The starting design is an 89-residue minibinder, with four helices and a long acidic loop between the third and fourth, set against a bacterial DinB superfamily protein. All the structures and binding effects described here come from computation, and none has been measured.

Target sequence: MLDLPPPTADTPTLDDLIEAIDRLDPGTVPAWGKLNAASMLEHCARFVDLYLGRLTVSRPVRIMARLLGPLFLKRVLAKSPTATPRNLRTLGEIQVSPSAAAAFEPAAERLRSGLFELKGLSGVCRHVLYGQVEAETLKALVRHHTAHHFHQFGLL

Starting binder sequence: SSDANLAALAAFVDSLSDDQKDKFGDWMDRKYPKVMAMFGYDPFADDEEDEDAPVPTSEQVASHFLNEVRNMSRAQFDAFLREIREAIA

The binder's helices cover a greasy stretch of the target. Binder F24, V35, F39 and F65 settle among target M64, L68, L71 and F72, while binder D22, D26 and D29 form salt bridges with target K74 and R75. The loop places binder F44 beside target H144, H145 and H148, then runs past target N87, L88 and R89. Every substitution below is in the binder, and each mutant is compared with the parent sequence, meaning the best design so far.

The thing to know about D26W/M36Q/A45E/A62N is that it greatly weakens the predicted interaction with the target. W26 can lie against target R75 but cannot keep the aspartate's salt bridge. Polar Q36 only grazes target F72 and R75, where methionine fitted snugly, and E45 gives up the alanine's contact with target L88. N62 keeps its neighbors. The binder also moves, so the cost cannot be assigned to one substitution.

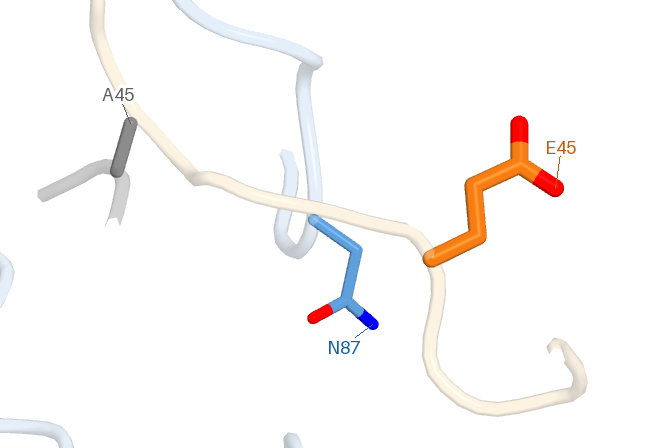
A45E near target N87, with the old binder overlaid on the new pose, the old side chain gray, the new one orange and target residues blue. Dashes in these pictures mark polar contacts in a single prediction; the discussion ignores those that don't recur across predictions.

With K21E/F24Y/F39H, the binder may well bind less avidly, according to the prediction. E21 exchanges contact with target L71 for a salt bridge to K74, and Y24 stays against target L68 and L71. In helix 3, F39 touched target V61, F72 and L91, but H39 retains only F72 in an altered pose. A smaller, more polar ring plausibly suits this oily patch poorly.

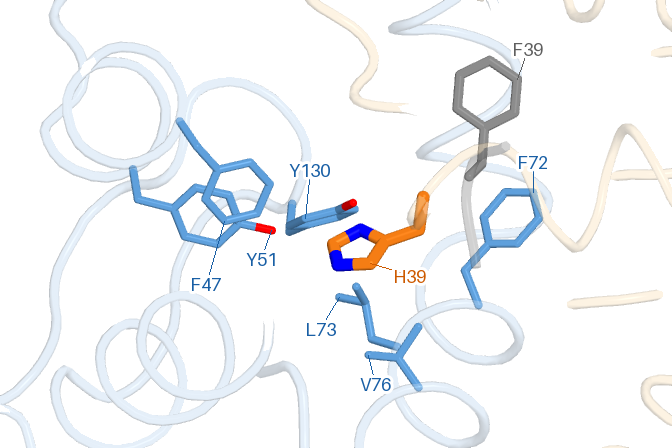
F39H, with the old binder overlaid, among target F47, Y51, F72, L73, V76 and Y130.

Put simply, E48S is expected to make this binder stick less tightly. The loop glutamate rested against target K34, which the short serine hardly reaches. The binder also resettles, parting its F39 from target V61 and its F44 from target H145, so the loss may reflect that wider rearrangement.

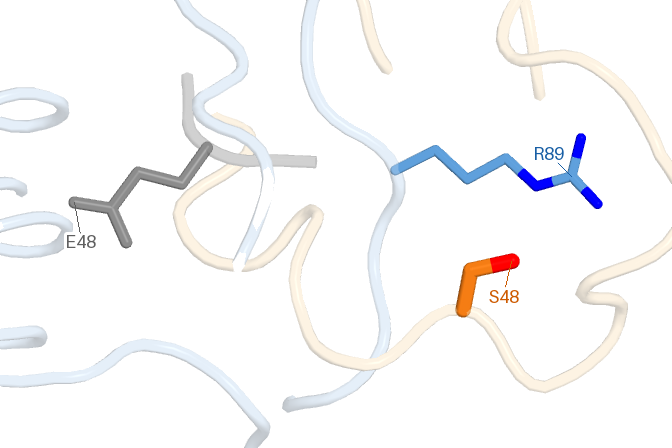
E48S, with the old binder overlaid, near target R89.

What D29E/E59L/L66V does to modelled binding is weaken it sharply. E29 preserves the salt bridge to target R75. In helix 4, L59 loses touch with target S58, and the shorter V66 keeps target I63 but lets go of P60. Thinner coverage here, together with a repositioned binder, may explain the drop.

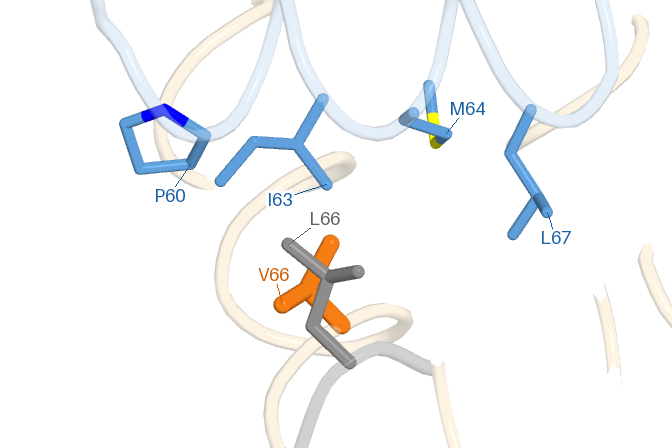
L66V beside target P60, I63, M64 and L67.

For V55Y, predicted binding is steady. Valine simply touched target R89, whereas tyrosine lies along L88 and R89 and hydrogen-bonds to the target backbone from N87 to R89. Yet binder F24, F39 and P43 each lose a hydrophobic partner as the pose adjusts, perhaps canceling the gain. The starting design remains the parent sequence.

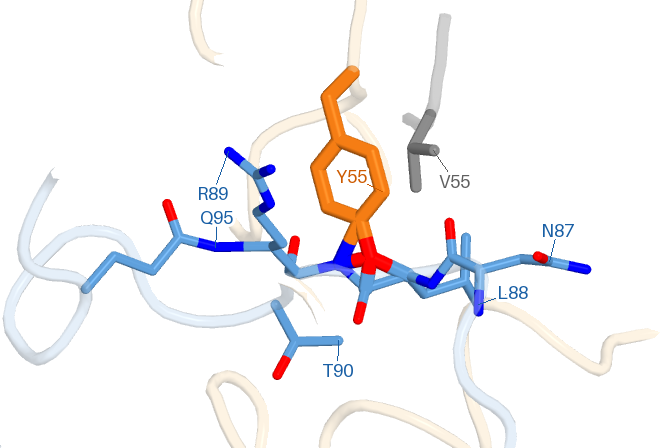
V55Y alongside target N87, L88, R89, T90 and Q95.

The thing to know about M36Y/D47L/A62V is that it weakens the computed interaction. Y36 hydrogen-bonds to target R75 but abandons the methionine's packing against F72. L47 finds target P98 in place of the aspartate's faint contacts with H43, L88 and T90, and V62 loses target V61. The salt bridge from binder D29 to target R75 also disappears, so the new contacts seem a poor exchange.

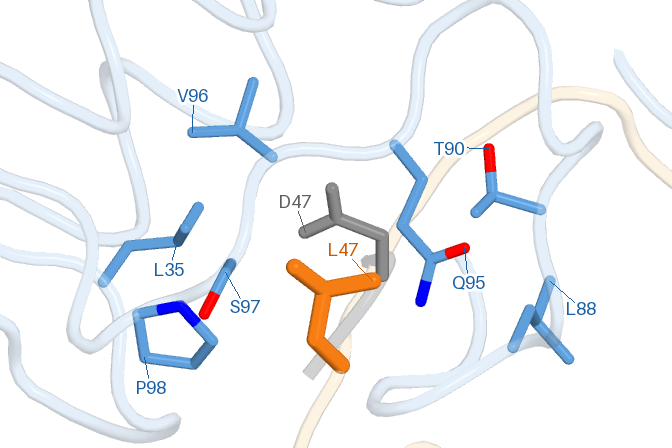
D47L with target L35, L88, T90 and Q95 through P98.

With D26Y/V61I/A62W, the binder is predicted to bind less avidly. Y26 forfeits the salt bridge to target R75, and I61 makes no lasting contact. Bulky W62 reaches target L91 but leaves P60, and the binder is displaced. Position 62 may favor a small side chain, although it has changed only alongside other substitutions.

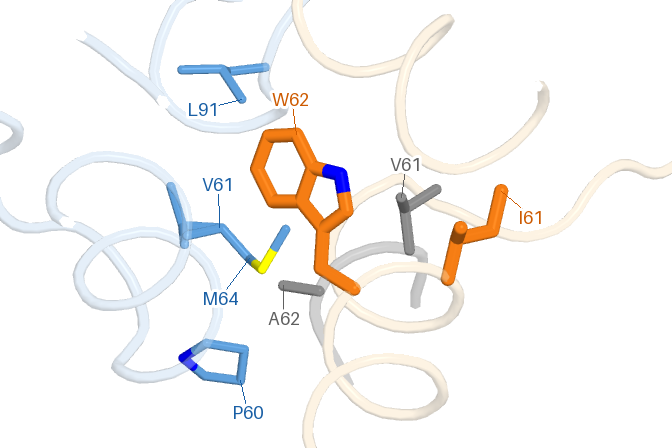
A62W and V61I facing target P60, V61, M64 and L91.

Put simply, D18S/D42G/D46G/V55Y makes this binder stick more tightly in the model. S18 hydrogen-bonds to target K74, where aspartate had no stable partner. G42 makes no lasting contact, and Y55 rests against target R89. Where D46 bonded to the backbone of target N87, G46 pairs backbone to backbone with L88. Nearby, binder A45 and D47 gain hydrogen bonds to target H43 and W32, respectively. Glycine allows backbone angles that other residues resist, which may help the loop fit. V55Y alone made little difference, suggesting that the others contribute, and all four enter the new parent sequence.

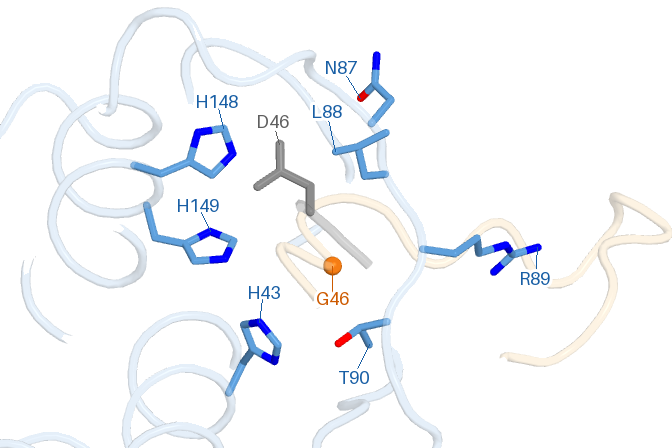
D46G amid target H43, N87 through T90, H148 and H149.

What M36N/A37K/F44A/E48K is predicted to do to binding is weaken it. N36 keeps target F72 but loses R75, and K37 merely brushes target R89. A44 surrenders both the ring's contact with target F47 and a backbone hydrogen bond to H145. K48 leaves target G33, K34 and N87, possibly repelled by the lysine there. The loop thus loses its hold at both positions, and the binder shifts.

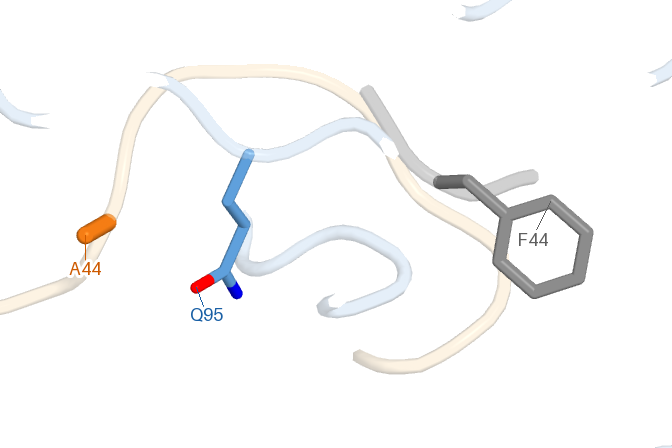
F44A, with the old binder overlaid, near target Q95.

For F44P, computed binding is lower. This mutant isolates position 44: the contact with target F47 and the backbone bond to H145 vanish, and proline only skims target R86, N87 and L88 in a changed pose. Like alanine, it lacks a large ring, suggesting that phenylalanine anchors the loop.

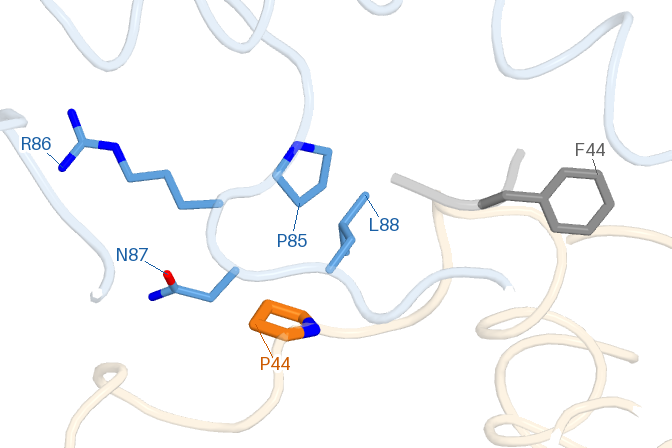
F44P, with the old binder overlaid, by target P85 through L88.

The thing to know about S58P is that it strengthens the predicted interaction. Serine, at the start of helix 4, hardly met the target, whereas proline nestles against target R89, T90 and L91. Proline is well suited to the beginning of a helix, and here it probably supplies both rigidity and nonpolar surface. Binder F44 also gains a backbone bond to target H43, and binder E48 a salt bridge to K34. S58P joins the parent sequence.

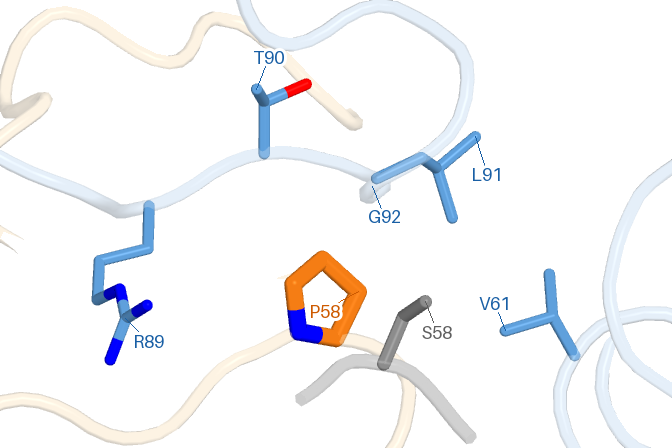
S58P next to target V61 and R89 through G92.

With E48P, the binder may well bind just as before, the model suggests. Proline touches target L35, replacing the glutamate's salt bridge to K34, contact with N87 and backbone pairing with L88. Position 48 therefore does not strictly need a charge in this setting, though the parent sequence keeps its glutamate.

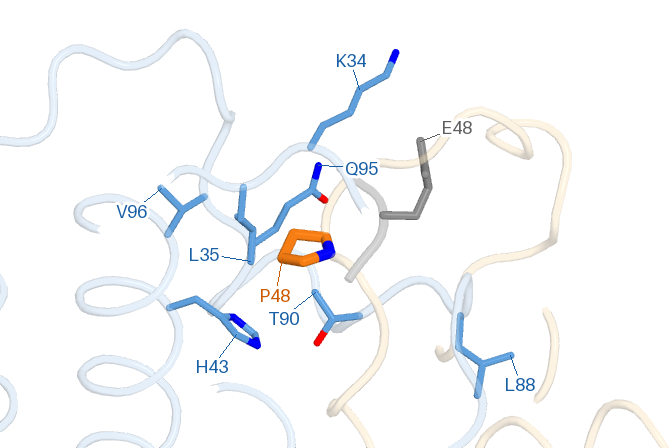
E48P with target K34, L35, H43, L88, T90, Q95 and V96.

Put simply, A53Y leaves the binder sticking about as before in the prediction. Alanine had no regular partner, while Y53 leans on target R89 and makes hydrogen bonds with N87 and R89. The contacts do not explain why this brings no clear benefit, and the substitution is not kept.

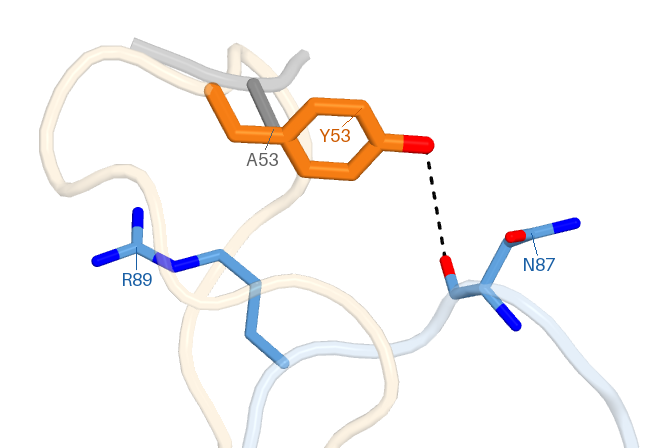
A53Y beside target N87 and R89.

What A10G/A45Q/S63T does to modelled binding is strengthen it. Positions 10 and 63 remain at the fringe, near target L67 and P60, respectively. Q45 retains the alanine's backbone bonds to target H43 and H149, lies against H148, and adds side-chain hydrogen bonds to T84 and H148. In helix 1, binder L6 takes over from L9 against target L67. Q45 shows the most obvious local change, but it is not tested alone, and all three pass into the parent sequence.

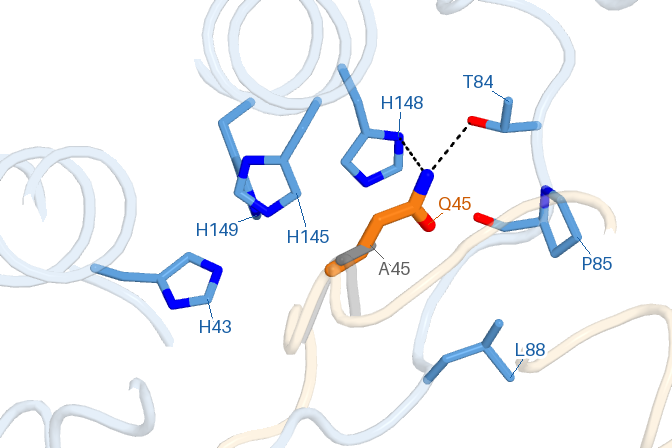
A45Q among target H43, T84, P85, L88, H145, H148 and H149.

For F24Y/M38L/E48Q/L66I, expected binding is lower. Y24 still meets target L68 and L71, L38 still meets target L88, and I66 still meets target P60 and I63. Q48 picks up target K34 but loses the backbone pairing with L88. Since E48P lost that pairing without clear cost, the contacts offer no simple explanation.

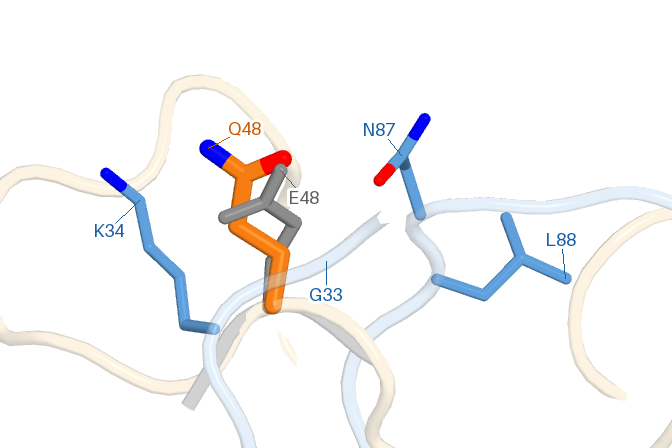
E48Q near target G33, K34, N87 and L88.

The thing to know about D22E is that it leaves the predicted interaction essentially alone. The longer acid in helix 2 forms salt bridges with both target K74 and R75, where aspartate bridged only to K74, but binder S18 loses its hydrogen bond to K74. Either acid appears to suit this basic patch, and D22 stays.

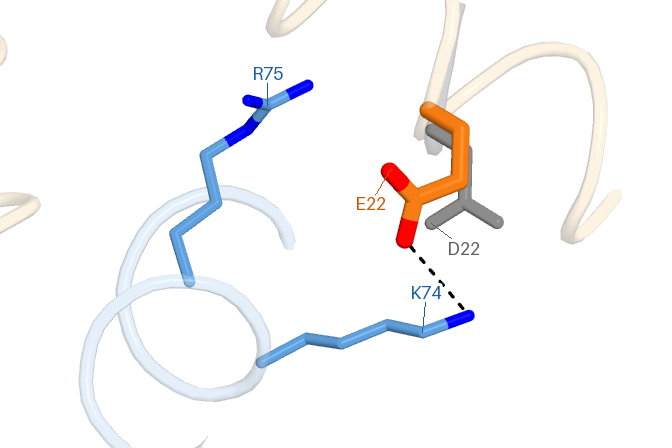
D22E facing target K74 and R75.

With Q45T, the binder is expected to bind much as before. Threonine keeps the backbone bonds to target H43 and H149 and the packing against H148, while dropping the glutamine's hydrogen bonds to T84 and H148. Those side-chain bonds therefore seem dispensable. The parent sequence retains Q45.

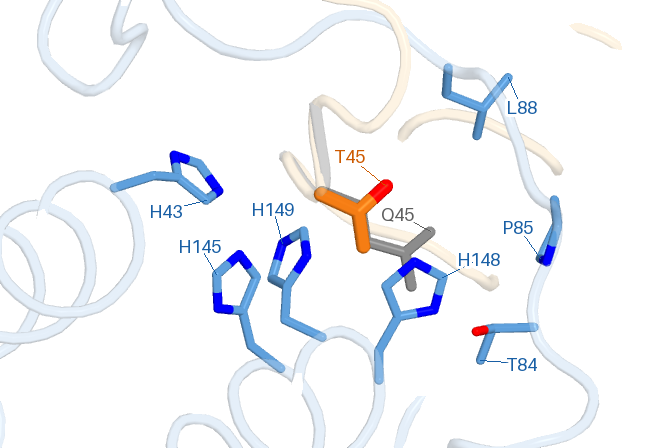
Q45T among target H43, T84, P85, L88, H145, H148 and H149.

Put simply, V13L/F44Y/D50Y/F65W makes the binder stick less tightly, by prediction. L13 stays peripheral, and W65 keeps target M64 and L68. Y44 still sits against target F47, L91 and L129, but brings a hydroxyl into these nonpolar surroundings and loses the backbone bond to H43. Y50 trades a salt bridge with target K34 for contact along Q95 to P98. Either loop change could be responsible, as could the extra bulk at 65.

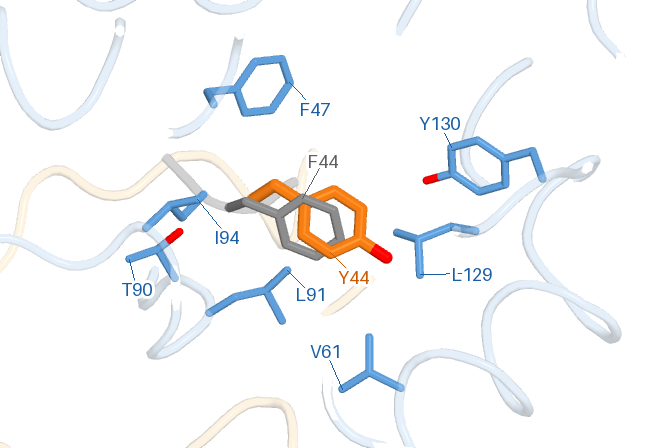
F44Y surrounded by target F47, V61, T90, L91, I94, L129 and Y130.

The best design overall carries A10G/D18S/D42G/A45Q/D46G/V55Y/S58P/S63T. It is predicted to bind far better than the starting design, and its interface is modelled with confidence.

Final binder sequence: SSDANLAALGAFVDSLSSDQKDKFGDWMDRKYPKVMAMFGYGPFQGDEEDEDAPYPTPEQVATHFLNEVRNMSRAQFDAFLREIREAIA

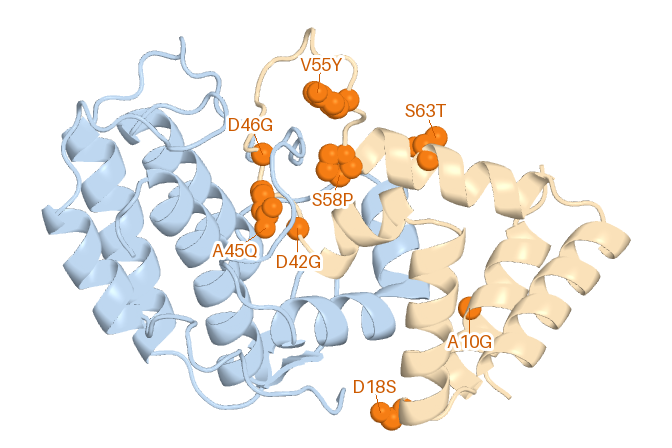
The whole final complex, with the target pale blue, the binder pale orange and side chains that differ from the start shown as orange spheres.

Against this target, the predictions favor a binder with hydrophobic side chains at 24, 35, 36, 39, 65 and 66, covering the target's surface from P60 to F72, and a small alanine at 62. They favor acids at 22, 26 and 29 opposite target K74 and R75. Much of this rests on combined substitutions, so the evidence is firmest for two positions changed singly: phenylalanine at 44, which ends up against target F47, L91 and L129, and proline at 58, against target R89 to L91.

The preferred loop has glycines at 42 and 46, backbone hydrogen bonds to the target's histidines and L88, glutamine or threonine at 45, and aspartates at 47 and 50 reaching target W32, H148 and K34. Position 48 does well with glutamate and tolerates proline. The predictions argue against removing the ring at 44, putting serine at 48, making 36 or 39 more polar, or replacing the acid at 26 with an aromatic residue. They also caution against chasing extra contacts for their own sake, since a tyrosine added alone at 53 or 55 brings no clear predicted gain in binding.